User: What surface of the target does this antibody Fv cover? The target is UPF0102 protein DNJ96_06500, from Gammaproteobacteria.

Target sequence: MNDDRRQDSGRAAEARALAFLSAKGLRLLARNWSCRSGEIDLVMLDGGTVVFVEVRYRKHSAWGGALESIDARKRQKLIRTAQFFLLKEQRWSNHPCRFDVIAMDSEQEINWLRNAFDG

Starting Fv: VH: EVQLVESGGDLVKPGGSLKLSCAASGFTFSDYLMSWVRQTPDKRLEWVATIGQSGYQSYYPDTVKGRFTISRDNAKNTLYLQMSSLKSEDTAMYYCTRNGENEDGDNYQMAYWGQGTSVTVSS VL: NIMMTQSPSSLAVSAGEKVTMNCKSSQSLYESVFNENFLAWYQQKPGQSPKLLIYWASNRYSGVPDRFTGSGSGTDFTLTISSVQTEDLAVYYCHQDLGVPPYTFGGGTKLEIK

Co-folded model of the target and the binder:
């Protein structure tokens, strides 16, 4: 089933993004953190900053190359999900936060966009 | 239209196991957090399990933690509940639920419930 | 866990009468980030699944008659049926959902029509 193969590729991309960010010194706080508003692929700690990470994987680079911006609806869902994370995980609620994007393609190149959008 | 159809309820002995299924249709299944809620014979409603959109994150109350496993197959639009070490207090009608959605796609409280599947745990 | 307490446990009224039932939570259900009270009311008629009546404390779900009104905030919530109809015979449950589990339901208020 094509959905099973996409799911496997997405999980591999998330694992690769986690390894990349960990090698840069970030620490994992949560993976695939979920609430009714949505799901965050990775929540990391960069020094004292909580980093909400969206992992984007495209098996083919046919869509015109550079990182696509995340549309407004997707951004709203990510922001709301992050707000629920901070309400539930109160030990992090007073920490500064940011949203990053990790984009990769089938050739395993990783593009790390820090502060991809404002929360 | 949103439809949730539970199946797999049965009569089982204490200590036994049972797997429930919920077939979903009429919406993009993988976009939604899904839950199981049960209704015991005294008509109390109890939340049993919740699973995140990708199936990676799951949540349980202490009463079932370690005995029940929620899972989903997004390719088949199906939610599951694997129950083991069943006790008489697990006797209930088991409902599959999904939260509602407004025009802007914001999620709100459980708006869609299946008709339920009955589980009886009795010697 | 947030405890949800409903009162009364049961009541019986004549058709056309006004009915009020209450739900109290052990913690505030108001979330200032969302400016919402995360409290729902459900109706369960005999032999049926629960049906959503009221979401976010005071909003009627699609298809719910305007005789049903939800009110209250914080920890104290009320469901009112302004003129009870015979088809309103049901158990009514309140429910909290702060966006993530755990979720809790009240014990229910059984409404009977004399």
């Amino acid at each position: 089933m094509n959905d099973d193969r996409r799911q496997d590729s997405g999980r591999a991309a998330e694992a690769r993004a986690l390894a990349f960010l960990s090698a840069k010194g970030l620490r994992l706080l949560a993976r695939n953190w979920s609430c009714r508003s949505g799901e965050i692929d990775l929540v990391m700690l960069d020094g004292g900053t909580v980093v909400f990470v969206e992992v984007r994987y495209r098996k083919h680079s046919a869509w015109g190359g550079a990182l696509e911006s995340i549309d407004a609806r997707k951004r709203q869902k990510l922001i709301r999900t992050a707000q629920f994370f901070l309400l539930k995980e109160q030990r992090w609620s007073n920490h500064p936060c940011r949203f990053d994007v990790i984009a990769m393609d089938s050739e395993q190149e990783i593009n790390w966009l820090r502060n991809a959008f404002d929360g | 239209e949103v439809q949730l159809v539970e199946s797999g309820g049965d009569l089982v002995k204490p200590g036994g196991s049972l797997k429930l299924s919920c077939a979903a249709s009429g919406f993009t299944f993988s976009d939604y957090l899904m839950s199981w809620v049960r209704q015991t014979p005294d008509k109390r409603l109890e939340w049993v399990a919740t699973i995140g959109q990708s199936g990676y994150q799951s949540y349980y109350p202490d009463t079932v933690k370690g005995r029940f496993t929620i899972s989903r197959d997004n390719a088949k639009n199906t939610l599951y509940l694997q129950m083991s070490s069943l006790k008489s207090e697990d006797t209930a009608m088991y409902y599959c639920t999904r939260n509602g959605e407004n025009e802007d796609g914001d999620n709100y409280q459980m708006a869609y419930w299946g008709q339920g599947t009955s589980v009886t745990v009795s010697s | 866990n947030i405890m949800m307490t409903q009162s009364p446990s049961s009541l019986a009224v004549s058709a056309g009468e006004k009915v009020t039932m209450n739900c109290k939570s052990s913690q505030s259900l108001y979330e200032s980030v969302f400016n919402e009270n995360f409290l729902a009311w459900y109706q369960q008629k005999p032999g049926q699944s629960p049906k959503l009546l009221i979401y976010w404390a005071s909003n009627r779900y699609s298809g719910v008659p305007d005789r049903f009104t939800g009110s209250g905030s914080g920890t104290d919530f009320t469901l009112t049926i302004s003129s009870v109809q015979t088809e309103d015979l049901a158990v009514y449950y309140c429910h909290q959902d702060l966006g993530v589990p755990p979720y809790t339901f009240g014990g229910g208020t059984k409404l009977e029509i004399k």

Advisor: It covers a loop, its flanking strands and a neighboring helix, a surface that mixes basic and hydrophobic side chains. Every structure and outcome here comes from a computer prediction, with nothing measured in an assay. HC and LC mark the binder's heavy and light chains, and numbering runs sequentially along each chain.

User: What does HC G105A/Y108W do?

Advisor: HC G105 only grazes target R73, as HC Y108 does target R36. Predicted affinity falls sharply, so the start remains the parent sequence. The alanine brushes target R80, while the tryptophan lies against target R80 and F84 and hydrogen-bonds through its backbone to target R36. These added contacts don't explain the loss, and neither mutation can be blamed alone.

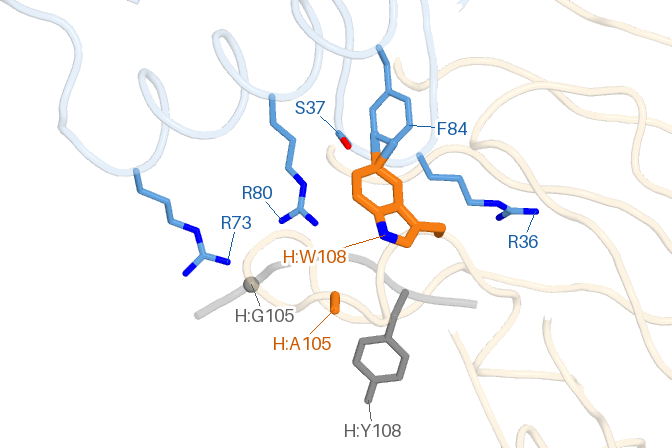
HC G105A/Y108W near target R36, R73, R80 and F84, with old side chains gray, new ones orange and target residues blue. Throughout, dashed lines are the polar contacts of just the one model drawn; a bond that most other predictions lack is treated as absent in the text.

User: What about HC L33F/E101Y?

Advisor: HC L33 rests on target C35 and R36, and HC E101 forms a salt bridge with target R73. The mutant is far less likely to bind, by the model, and is dropped. It has no reliable pose, so crowding by the rings or loss of the negative charge are only guesses at the cause.

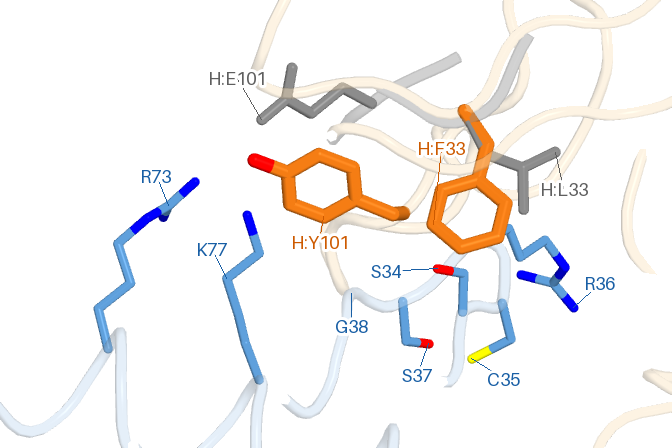
HC L33F/E101Y laid onto the parent sequence's pose, near target C35, R36 and R73.

User: And HC Q53T?

Advisor: HC Q53, in CDR-H2, hydrogen-bonds to the backbone of target C35 and lies against target G38. Predicted affinity is much lower, so glutamine stays. The model cannot place this mutant with confidence, but the shorter, branched threonine may fail to reach that backbone.

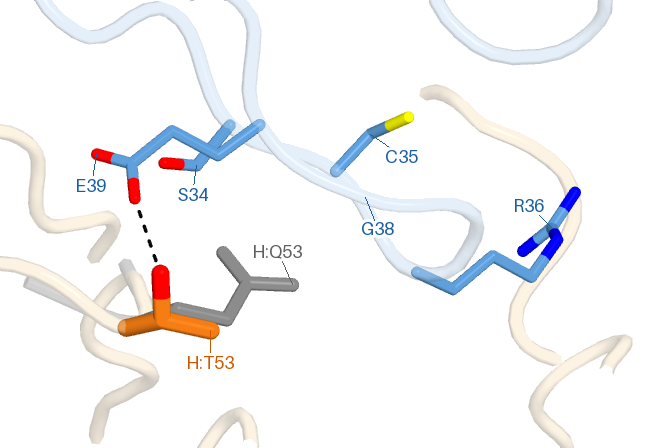
HC Q53T beside target S34 through E39.

User: How does HC D106L fare together with LC F38E?

Advisor: HC D106, in CDR-H3, pairs with the charge of target R80, and LC F38, in CDR-L1, touches target F84. This mutant outperforms in silico and becomes the parent sequence. The leucine leans on target R80, the glutamate forms a salt bridge with target R36, and LC E31 and V33 pick up contact with target F84. The new charge pair plausibly helps while neighbors cover for the lost ring, though the two mutations' effects can't be separated.

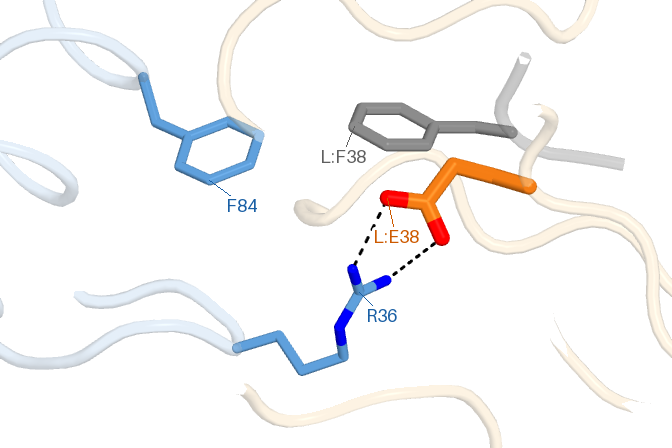
LC F38E with target R36 and F84.

User: What happens with HC Y59W?

Advisor: HC Y59 hydrogen-bonds to the backbone of target S34. Predicted affinity rises, and the mutation is carried forward. Tryptophan settles against target S34, while HC Y56 gains contact with target R31, and HC E101 with target S37 and R80. A broader ring seems to be worth more on this strand than the tyrosine's hydrogen bond.

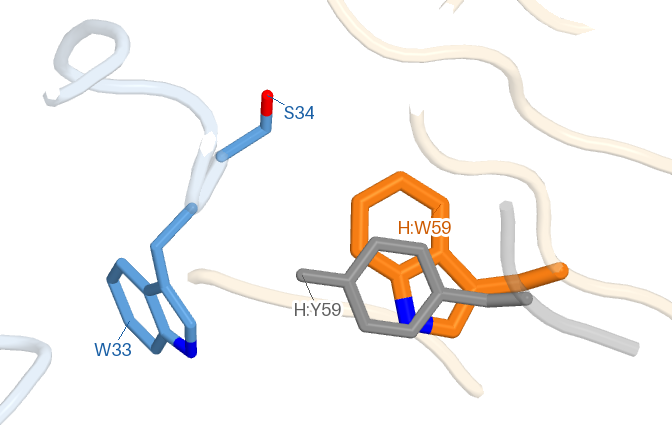
HC Y59W with target W33 and S34.

User: And HC Y56D/G100T?

Advisor: HC Y56 lies across target R31 and N32, and HC G100 just brushes target R36. The mutant is expected to be a weaker binder and is set aside. Aspartate hydrogen-bonds to target N32 but leaves target R31, threonine finds no lasting contact, and HC E101 loses target S37 and R80. Removing the aromatic ring may be the cost, but so may replacing a flexible glycine in CDR-H3.

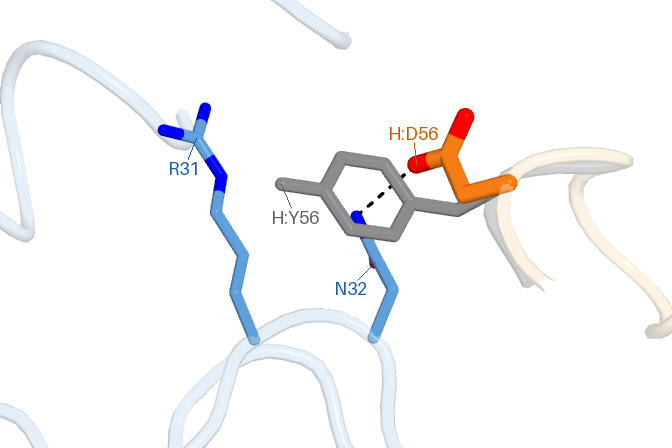
HC Y56D with target R31 and N32.

User: What does HC N107D do?

Advisor: HC N107 touches target R36 in the starting design, but has no stable contact in the current parent sequence. Predicted affinity is higher, and the mutation is kept. Aspartate forms a salt bridge and a backbone hydrogen bond with target R36, and also hydrogen-bonds to target S37. HC N99 now meets the same arginine, while HC E101 lets go of target S37 and R80. The likely benefit is a negative charge, with almost no change in size, right beside a positive one.

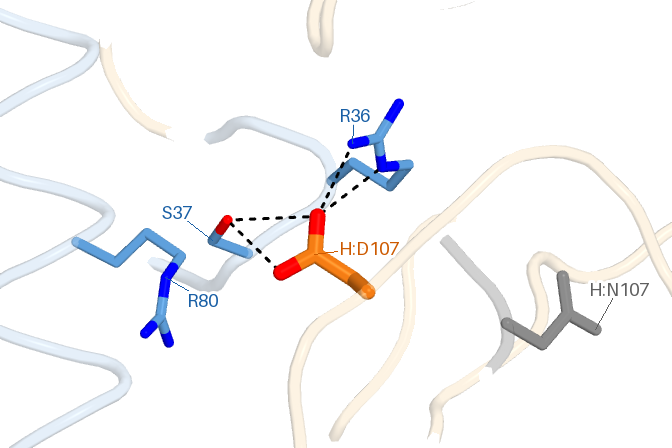
HC N107D with target R36, S37 and R80, the old binder laid onto the new pose.

User: What about LC L98A?

Advisor: LC L98, in CDR-L3, makes only glancing contact with target R36, F84 and K88. The mutant underperforms in silico by a wide margin, so leucine stays. Alanine has no persistent contact, and HC D107 gives up target S37 and trades its salt bridge with target R36 for one with target K77. The leucine may therefore act indirectly, bracing the loops around the arginine.

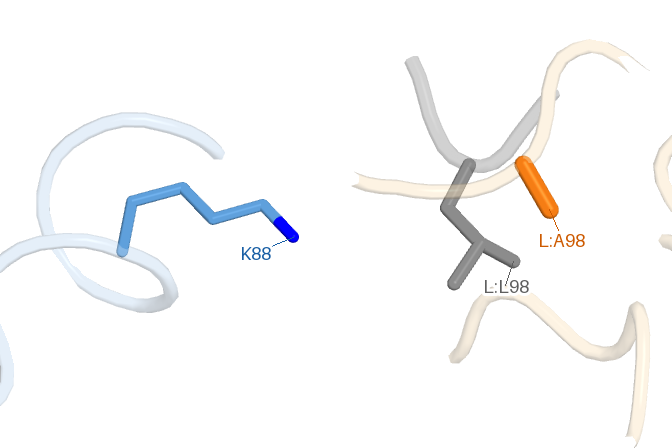
LC L98A with target K88.

User: How about HC S54W?

Advisor: HC S54 hydrogen-bonds to target E39 through its side chain, and to target R11 and E39 through its backbone. Predicted affinity falls steeply, and serine is retained. Tryptophan reaches target Q7 and still bonds to target E39, but HC Q53 loses target E39, HC Y56 loses target R31, and HC D107 loses its salt bridge with target R36. Its bulk probably shifts the binder out of its fit.

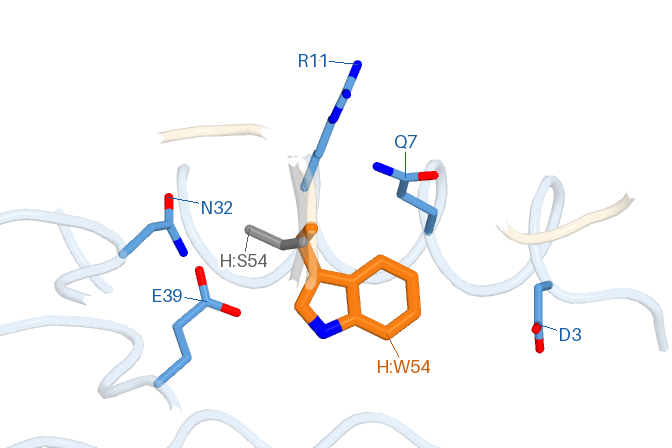
HC S54W with target Q7, R11 and E39.

User: And HC Q53R?

Advisor: In the parent sequence, HC Q53 now hydrogen-bonds to target S34 and the backbone of target C35 and G38, and rests against target G38 and E39. The mutant is expected to be a much weaker binder and is not kept. Arginine bonds to the backbone of target C35, R36 and G38, but the bond to target S34 goes, and HC D107 again swaps its salt bridge from target R36 to K77. Together with the threonine result, this suggests a site suited to glutamine's length and neutral amide.

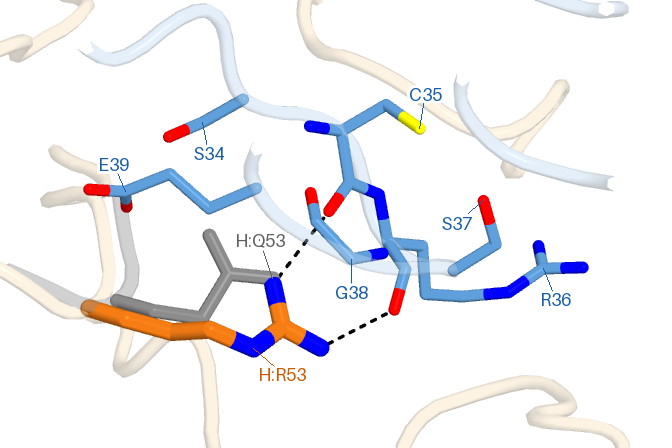
HC Q53R beside target S34 through E39.

User: What comes of HC L33W/Q57Y?

Advisor: HC L33 sits against target C35 and R36, and HC Q57 hydrogen-bonds to the backbone of target S34. Predicted affinity is far lower, leaving the parent sequence unchanged. No dependable pose emerges. Both mutants with a ring at HC 33 fare this way, which hints at limited room, but each carries a second mutation.

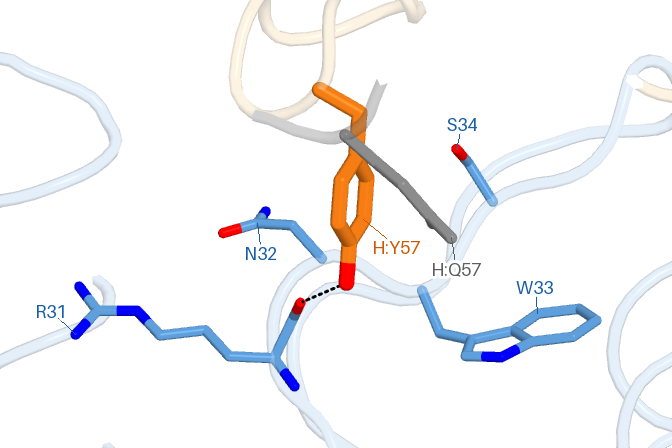
HC Q57Y beside target R31 through S34.

User: What about HC G105L?

Advisor: HC G105 lightly touches target R73 and R80. The mutant is less likely to bind, by the model, so glycine stays. Leucine adds contact with target R73 and Q76, which doesn't account for the decline. CDR-H3 may need glycine's backbone freedom here, a reading that also fits the earlier mutant containing HC G105A.

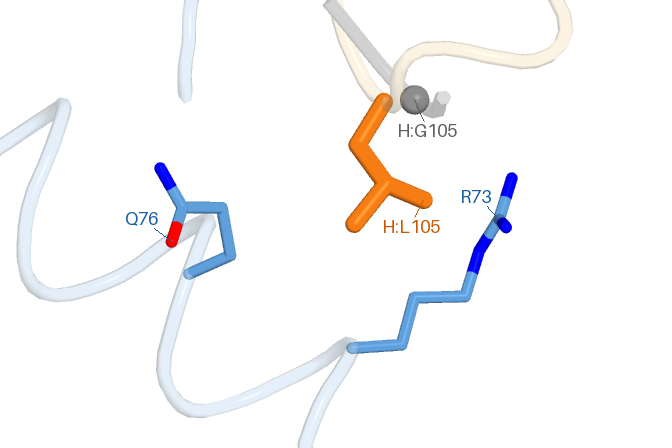
HC G105L with target R73 and Q76.

User: And HC M110L?

Advisor: HC M110, in CDR-H3, has no consistent contact with the target. Predicted affinity is about the same, and the mutation is not adopted. Leucine also stays clear of the target, so this swap of similar hydrophobic residues probably leaves the interface undisturbed.

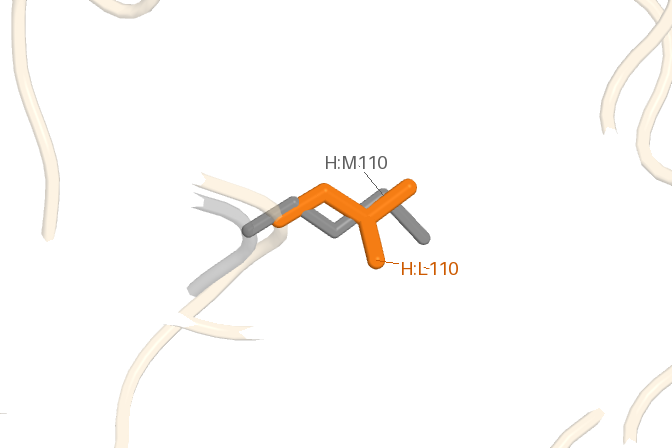
HC M110L, with no target residue close enough to be drawn.

User: What does LC V33I do?

Advisor: LC V33 nestles against target R80, Q83 and F84 on the helix. The mutant performs about equally in silico, and valine stays. Isoleucine keeps target Q83 and F84 and exchanges target R80 for L87, apparently an even trade.

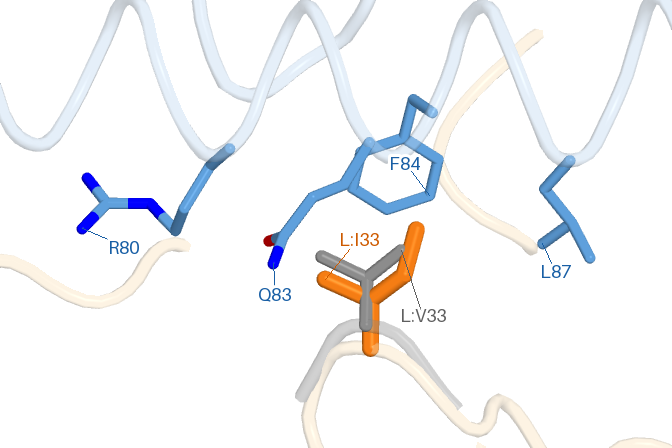
LC V33I with target R80, Q83, F84 and L87.

User: Which design is best overall?

Advisor: The one carrying HC Y59W/D106L/N107D and LC F38E. It is expected to be a far stronger binder than the start, and its interface is predicted with confidence.

Final Fv: VH: EVQLVESGGDLVKPGGSLKLSCAASGFTFSDYLMSWVRQTPDKRLEWVATIGQSGYQSWYPDTVKGRFTISRDNAKNTLYLQMSSLKSEDTAMYYCTRNGENEDGLDYQMAYWGQGTSVTVSS VL: NIMMTQSPSSLAVSAGEKVTMNCKSSQSLYESVFNENELAWYQQKPGQSPKLLIYWASNRYSGVPDRFTGSGSGTDFTLTISSVQTEDLAVYYCHQDLGVPPYTFGGGTKLEIK

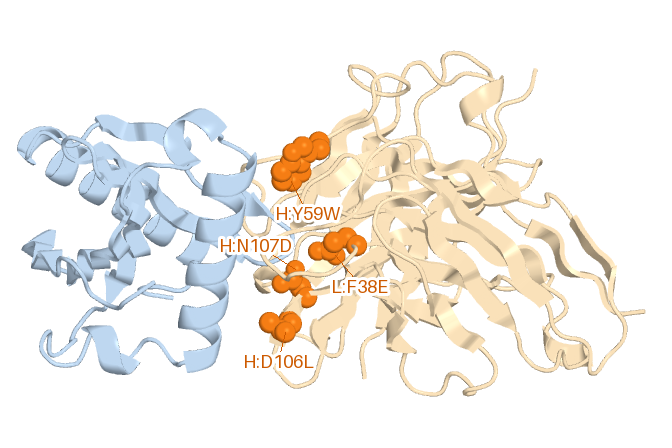
The whole final complex, with the target pale blue, the binder pale orange and side chains that differ from the start as orange spheres.

User: So what does this target want from a binder?

Advisor: The predictions favor acidic side chains around target R36. HC D107, LC E38 and LC D97 form salt bridges with it, while HC L33 rests against it and LC G99 bonds to its backbone. Along target R31 to E39, they favor glutamine at HC 53 and a small polar serine at HC 54 for hydrogen bonding, with tryptophan at HC 59 and possibly an aromatic ring at HC 56. On the helix, hydrophobic LC V33, F34 and V100 cover target R80, Q83, F84 and K88, and HC E101 pairs with target K77.

The predictions argue against threonine or arginine at HC 53, great bulk at HC 54 and, less certainly, rings at HC 33. They also favor keeping LC L98 and HC G105, although both hardly touch the target. Extra contacts alone do not raise predicted affinity, particularly when they come at the expense of the charge pairing around target R36.